# A helical minibinder on a flavin reductase-like domain

The surface covered by this binder ran from a group of β-strands, across neighboring loops, to one face of a helix. The strands presented aliphatic side chains bordered by histidine and tyrosine, while the helix presented small residues beside a glutamate. The target was a flavin reductase-like domain-containing protein, and the binder was a 71-residue design with two helices at the interface.

Target sequence: MSQFATGVTVITTIDDQGEPHAMTANSFTSVCLDPPTVLVCVGHSTHTFGFLEKVGRFGVNILGQDQEAVGAYFALRPEAREGGVDYSYSVSGNGLPVLENSMVFMSCEVIGAHVYGDHTVYLGEVKEVRQNEHAVKPLMFFRSRWYHPDGG

Starting binder sequence: HSSEEEERLRELFAEQNRENLEIARLFAEAFKAEQAGGDDEEVDELYARGMERVMASEDEFYEALREILFG

Here is the predicted structure of the unmutated complex.
Amino acid sequence: MSQFATGVTVITTIDDQGEPHAMTANSFTSVCLDPPTVLVCVGHSTHTFGFLEKVGRFGVNILGQDQEAVGAYFALRPEAREGGVDYSYSVSGNGLPVLENSMVFMSCEVIGAHVYGDHTVYLGEVKEVRQNEHAVKPLMFFRSRWYHPDGG
Amino acid sequence: HSSEEEERLRELFAEQNRENLEIARLFAEAFKAEQAGGDDEEVDELYARGMERVMASEDEFYEALREILFG
């Protein structure tokens, strides 16, 4: 656990028009290595909830330490996102938006959901992993967390 | 944006990541029980423990975030 990455996590998906949608997740975790499985919690009042229910898949973007402003921007409700923050999207092999310059991207398919009050916990099986740049911390965290869940 | 704001954001996200380590342990236990075919009520209770931590952490995070950005 001492090698756990200290990155900001942004969830990406697509809206009903196929356009990118992103939201900072304040609760992202890995729960299993085999199959590689992650978990995110999404509030029912967010646009992301509606899109995940329809699309059933999402991207996980782990941002670098120099991207805190991007993480703060996507933590705001879309209506409150004022003033430009420098970011852009590319597209993954399965069509999910990828935040450019993120340290790690994971393409995930929803395999389970648990409703608790006004939030839903989504379980996602990781289908694709992309590392954007050489990054010692994310590489070590990825290897430690993804290959040895009880070795952390 | 100011370097002070960036440092405060970095600290906020670092604290959230530390809380997420404990949350991760709770959800990993819940997932393991579910995959082993555990009793529905027991599995639901384990997920509820994780979610209670998430919701409390979420409230603190957004309060701090608003103070950094708008306070």

The binder's first helix stretched from target Glu68, past Asn26 and Thr29, to Val31 and His114. Its second helix returned over target Tyr116 and His119 toward Ala75 and Leu76.

All structures were computed, so every effect on binding is a prediction rather than a measurement. Each variant was made from, and compared with, the best design so far, called the reference.

## The ends of the first helix's footprint

L9K/L21F was predicted to weaken binding to the target. Binder Leu9 had rested against target Glu68 and Ala72, while binder Leu21 had only grazed target Phe4. The variant could not be placed reliably on the target, so it was unclear whether the added charge, the added bulk or both were responsible. The starting design remained the reference.

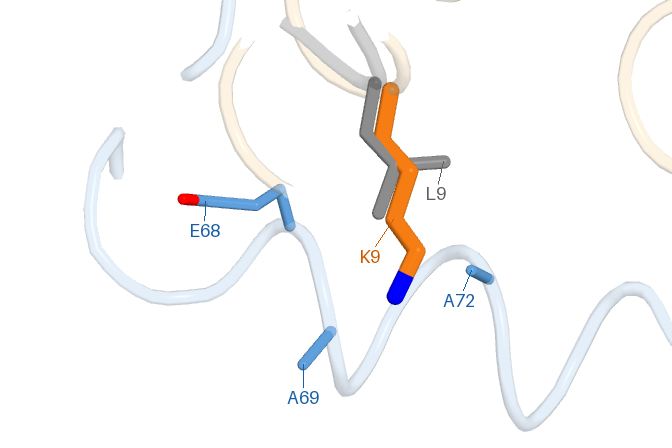
L9K beside target Glu68, Ala69 and Ala72, with the old side chain in gray, the new one in orange and target residues in blue. The close-ups each come from a single predicted structure, whose polar contacts are dashed; a bond that most other predictions lack is treated as absent in the text.

Against the target, R10Y/F31L made for a worse predicted binder. Binder Arg10 had formed a salt bridge with target Glu68, whereas tyrosine found no lasting partner. Binder Phe31 had lain against target Val31, Cys32, Thr37 and Leu123, and the smaller leucine reached only Val31 and Cys32. Either loss could have contributed.

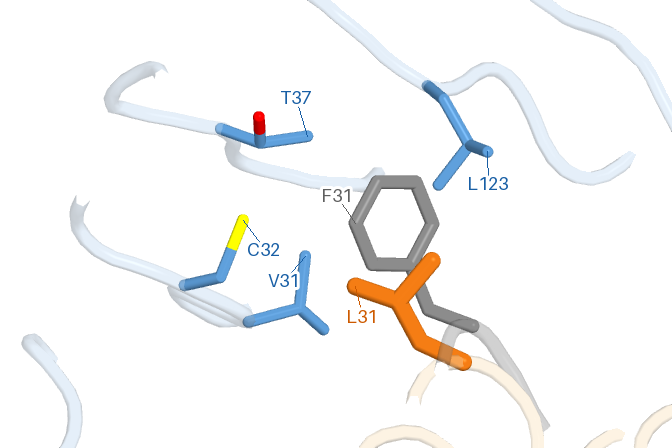
F31L with target Val31, Cys32, Thr37 and Leu123.

What R10A/F31L did, in essence, was greatly reduce predicted binding. No dependable complex emerged, although alanine could not have kept the salt bridge to target Glu68. This variant differed from the preceding one only at binder position 10, suggesting that a very short side chain there compounded the problem.

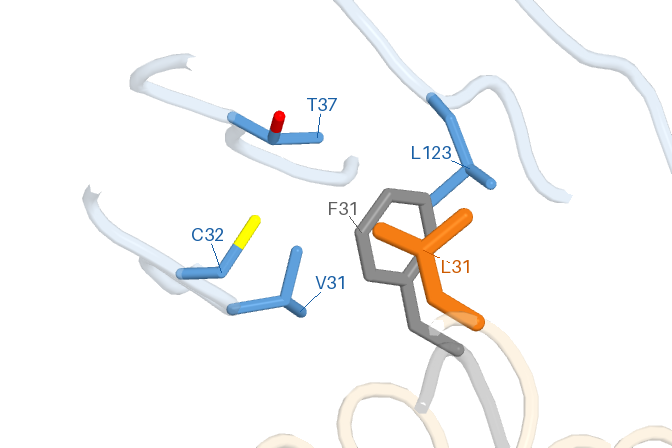
F31L facing target Val31, Cys32, Thr37 and Leu123.

For F31G/S57T, the computed consequence for complex formation was a large loss. Glycine removed the binder ring that had covered the patch around target Val31, and it also tends to destabilize helices. Binder Ser57, on the second helix, had merely brushed target Asn26. The glycine was the likelier cause, but the mutations were not separated and the bound geometry was uncertain.

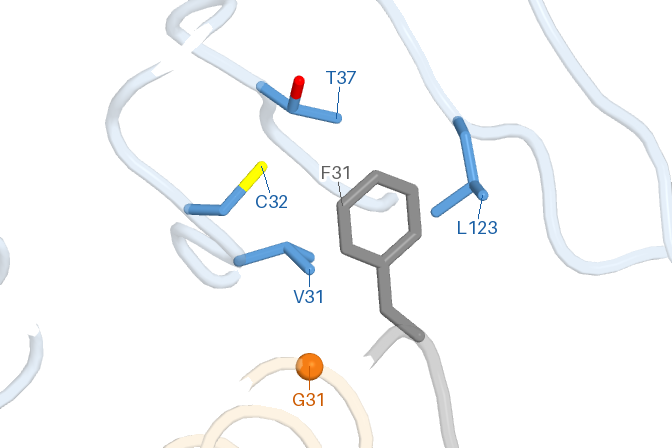
F31G at the target patch of Val31, Cys32, Thr37 and Leu123.

## The second helix and the target's strands

M51L/E58Q sharply weakened predicted binding. Binder Met51 had extended among target Cys41, Tyr116, His119 and Val121, and binder Glu58 had hydrogen-bonded to that same histidine. Branched leucine may have fitted poorly where flexible methionine lay, and neutral glutamine may have been a weaker partner for the histidine. Without a reliable model of the complex, neither explanation could be preferred.

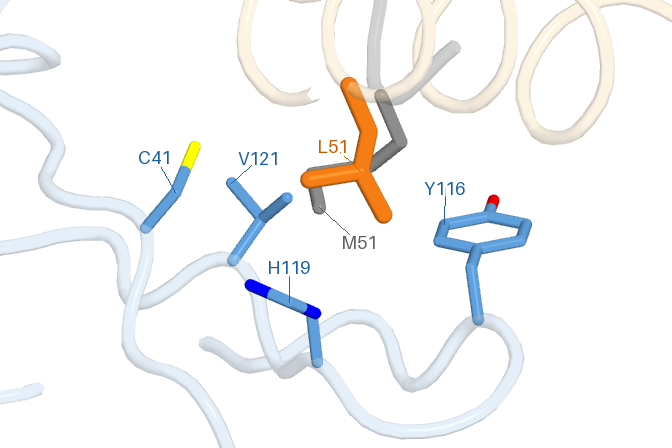
M51L among target Cys41, Tyr116, His119 and Val121.

Y47Q made for a far worse binder in the predictions. The ring of binder Tyr47 had leaned on target His114, and with glutamine in its place no convincing bound arrangement was found. A flexible amide probably could not replace the broad, flat surface that tyrosine offered the histidine.

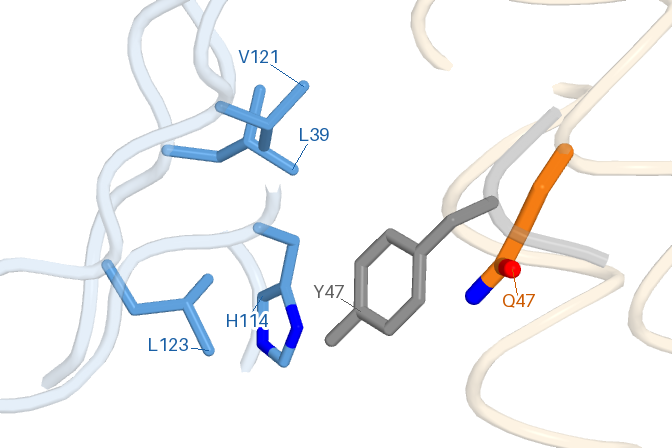
Y47Q near target Leu39, His114, Val121 and Leu123.

The effect of Y47F was to reduce predicted binding. Phenylalanine retained the ring that had met target His114, yet the binder's placement again became uncertain. The smaller penalty relative to glutamine suggested that the ring supplied part of what was needed. The hydroxyl apparently mattered too, although the contacts did not show why.

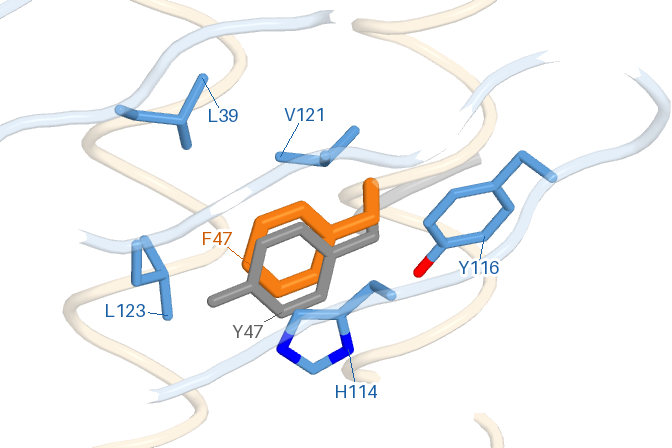
Y47F with target His114 and nearby Leu39, Tyr116, Val121 and Leu123.

## Along the first helix

L9M left predicted binding essentially unchanged. Methionine kept the contact with target Glu68 but lost the one with Ala72. Nearby, binder Gln16 gave up its hydrogen bond to the backbone of target Asn26, while binder Asn17 and Asn20 gained bonds to the target's Val8 backbone and Ser27, respectively. These shifts may have offset one another, and the mutation was not retained.

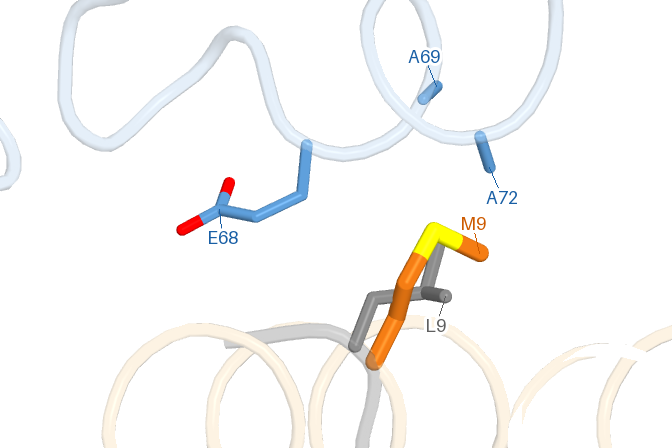
L9M beside target Glu68, Ala69 and Ala72.

Against the target, Q16F made for a poorer modelled binder. Phenylalanine still touched target Asn26 but could not reproduce the glutamine's hydrogen bond to its backbone. Binder Asn20 lost its own bond to that backbone, and binder Asn17 lost contact with target Thr6. This loop seemed better served by a polar partner than by a bulky ring.

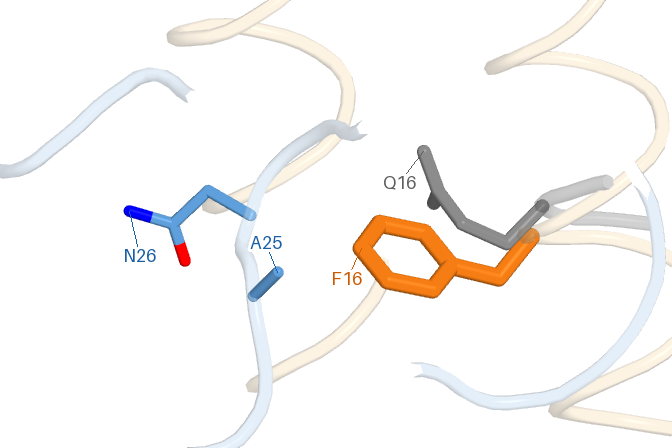
Q16F next to target Ala25 and Asn26.

What L21A/I23Q did was boost predicted binding, and this variant became the reference. Alanine gave up the marginal contact between binder Leu21 and target Phe4. Binder Gln23 came just within reach of target Ser27, where isoleucine had made no persistent contact. An amide may have suited the serine's neighborhood, but such faint contacts did not fully explain the gain, and neither mutation could be credited alone.

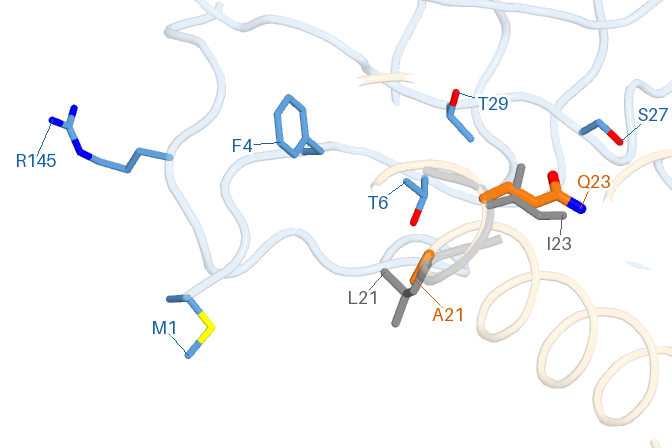
L21A/I23Q with target residues including Phe4, Thr6, Ser27 and Thr29.

## Aromatic contacts and polar margins

Y47R was predicted to weaken binding severely. It replaced the second-helix ring beside target His114 with a long, charged side chain, and no well-defined complex resulted. Arginine was probably a poor match for a site bordered by target Leu39 and Leu123. Like glutamine, it fared worse than the aromatic replacement had.

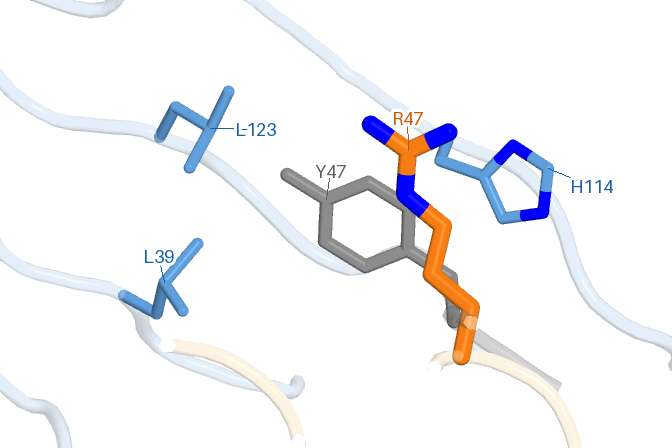
Y47R near target Leu39, His114 and Leu123.

F13L made for a worse predicted binder. On the first helix, binder Phe13 had touched target Val8, Glu68 and Gly71, and leucine no longer reached the glycine. Binder Asn17 also lost contact with target Gly7. A glycine leaves a shallow hollow on a helix, and the one at target Gly71 was plausibly better filled by the larger, flatter ring.

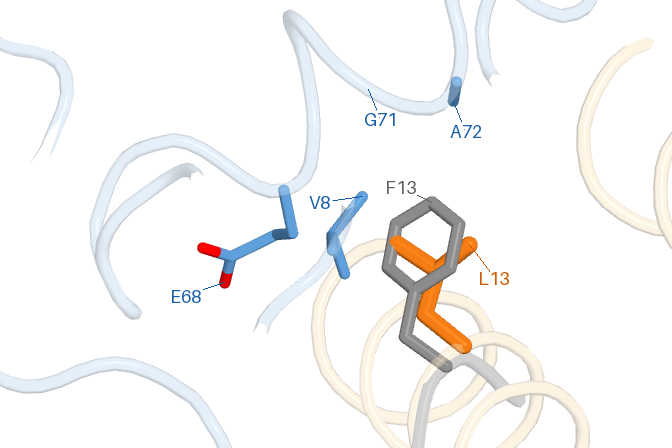
F13L against target Val8, Glu68, Gly71 and Ala72.

In essence, H1Q left computed binding as it was. His1, at the binder's N-terminus, had touched target Ala69 in the reference, whereas glutamine made no sustained contact. Elsewhere, binder Gln23 gained a hydrogen bond to target Ser27. The terminal contact appeared to count for little, and the reference was kept.

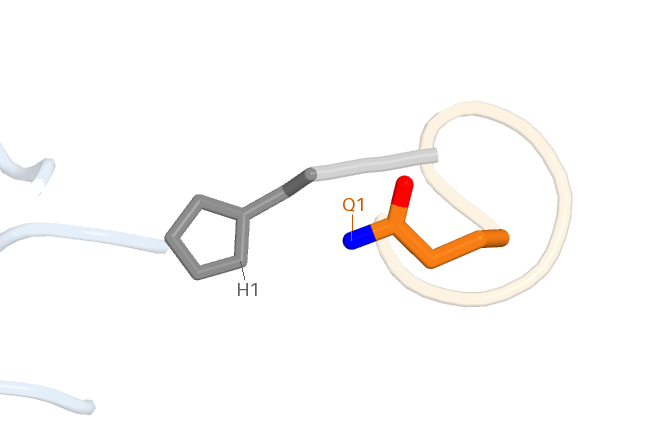
H1Q with the old binder laid onto the new pose and no target residue close enough to be drawn.

For F31L alone, the predicted consequence for complex formation was a loss. Leucine held on to target Val31 but relinquished Cys32, Thr37 and Leu123, and a new contact between binder Asn20 and target Gly7 did not compensate. This isolated a mutation previously seen only in pairs, and it implied that the patch called for the reach of a ring as well as hydrophobicity.

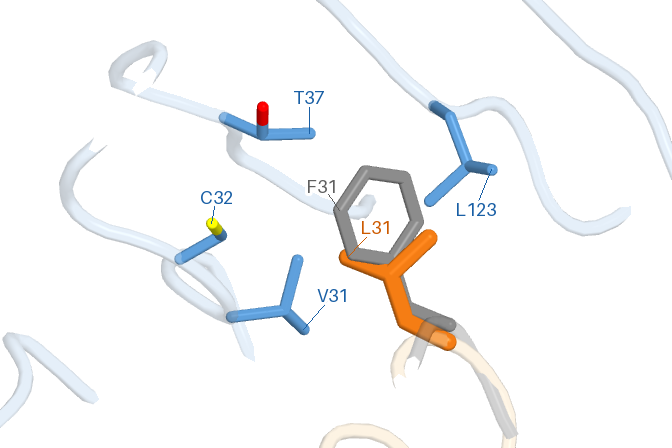
F31L beside target Val31, Cys32, Thr37 and Leu123.

E34A greatly weakened modelled binding. Binder Glu34, near the end of the first helix, had hydrogen-bonded to target His114, the residue also met by binder Tyr47. Alanine could not make that bond, and the variant had no trustworthy bound orientation. The glutamate may have helped to fix this end of the interface in place.

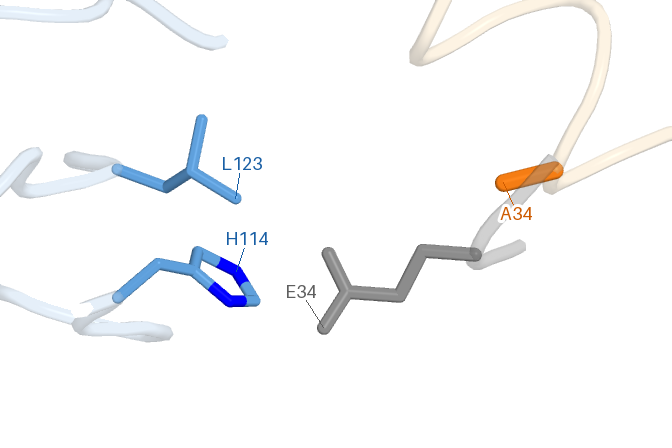
E34A near target His114 and Leu123.

Against the target, R10Y/F27Y made for a far worse predicted binder. The first mutation removed the salt bridge to target Glu68. The second added a hydroxyl to binder Phe27, which had nestled against target Leu39 and Val121. Burying a polar group there could have been costly, but the complex was poorly defined and F27Y was never examined alone.

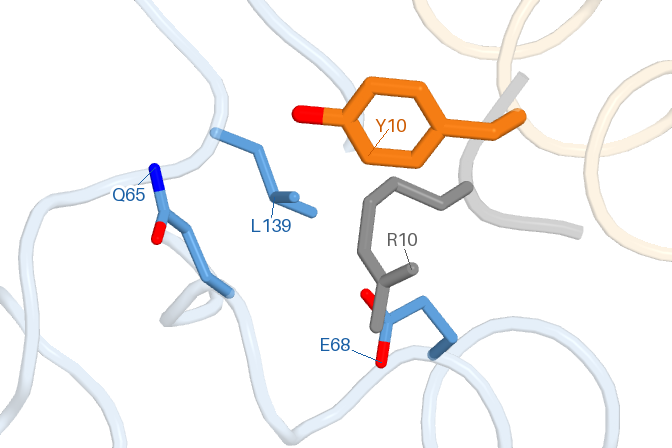
R10Y with the variant laid onto the earlier design's pose, near target Gln65, Glu68 and Leu139.

## Around target Thr29 and Glu68

What A28R did was boost predicted binding by a large margin, and the variant became the new reference. Binder Ala28, on the first helix, had scarcely reached target Val31. Arginine lay along target Thr29 and Val31 and hydrogen-bonded to the backbone of Ser30. Its aliphatic stem and polar tip probably suited a strand offering both side-chain surface and an accessible backbone.

Other contacts shifted with it. Binder Asn20 moved its hydrogen bond from the backbone of target Asn26 to that of Phe28, binder Gln23 bonded to target Ser27, and binder Met51 reached target Thr120.

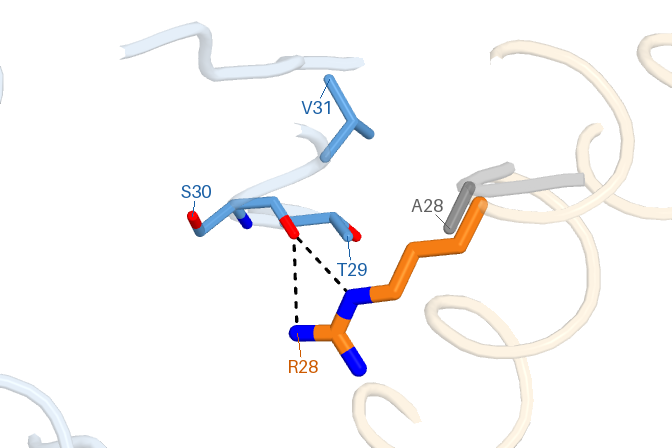
A28R alongside target Thr29, Ser30 and Val31.

For R10H, the computed consequence for complex formation was no appreciable difference. The salt bridge was lost, but histidine made hydrogen bonds to target Glu68 and also touched Gln65, while binder Leu9 slipped away from the glutamate. The new bonds apparently stood in for the ion pair. The reference kept its arginine.

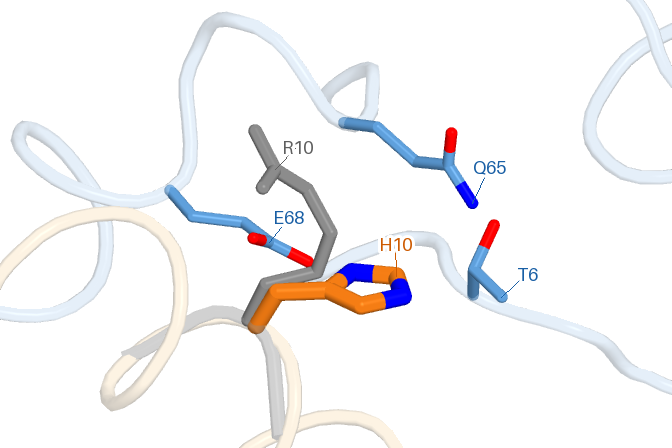
R10H with target Thr6, Gln65 and Glu68.

A24S left predicted binding about the same and was not carried forward. Serine preserved the contact that binder Ala24 had made with target Thr29, and added hydrogen bonds to that threonine and to the backbone of target Phe28. These may only have repaid the cost of removing the hydroxyl from water.

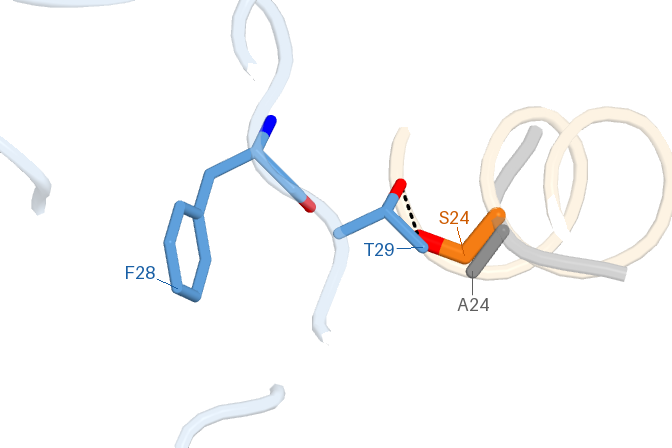
A24S beside target Phe28 and Thr29.

## The interface as a whole

The best design carried L21A/I23Q/A28R and was predicted to bind far better than the starting design, with a confidently modelled interface.

Final binder sequence: HSSEEEERLRELFAEQNRENAEQARLFREAFKAEQAGGDDEEVDELYARGMERVMASEDEFYEALREILFG

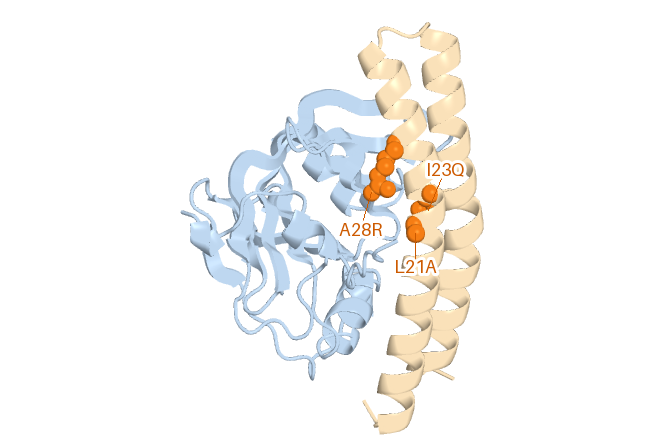
The whole final complex, with the target in pale blue, the binder in pale orange and the side chains changed by L21A/I23Q/A28R as orange spheres.

The predictions favored a binder with aromatic side chains toward both ends of the interface: Phe13 over target Gly71, Phe31 across the patch around target Val31, and Tyr47 against target His114. Polar partners complemented them, with binder Glu34 bonding to that histidine and binder Gln16 to the backbone of target Asn26. The largest gain came from arginine at binder position 28, long enough to cover target Thr29 and Val31 and reach the backbone between them. Binder Ala21 and Gln23 were favored as a pair. Keeping binder Phe27, Met51 and Glu58 also looked prudent, although that evidence came only from double mutations.

The models allowed glutamine at binder position 1, methionine at 9, histidine at 10 and serine at 24, without rewarding them. The changes they argued against were shrinking the rings at 13 and 31, replacing Tyr47 even with phenylalanine, and exchanging the hydrogen-bonding side chains at 16 and 34 for nonpolar ones.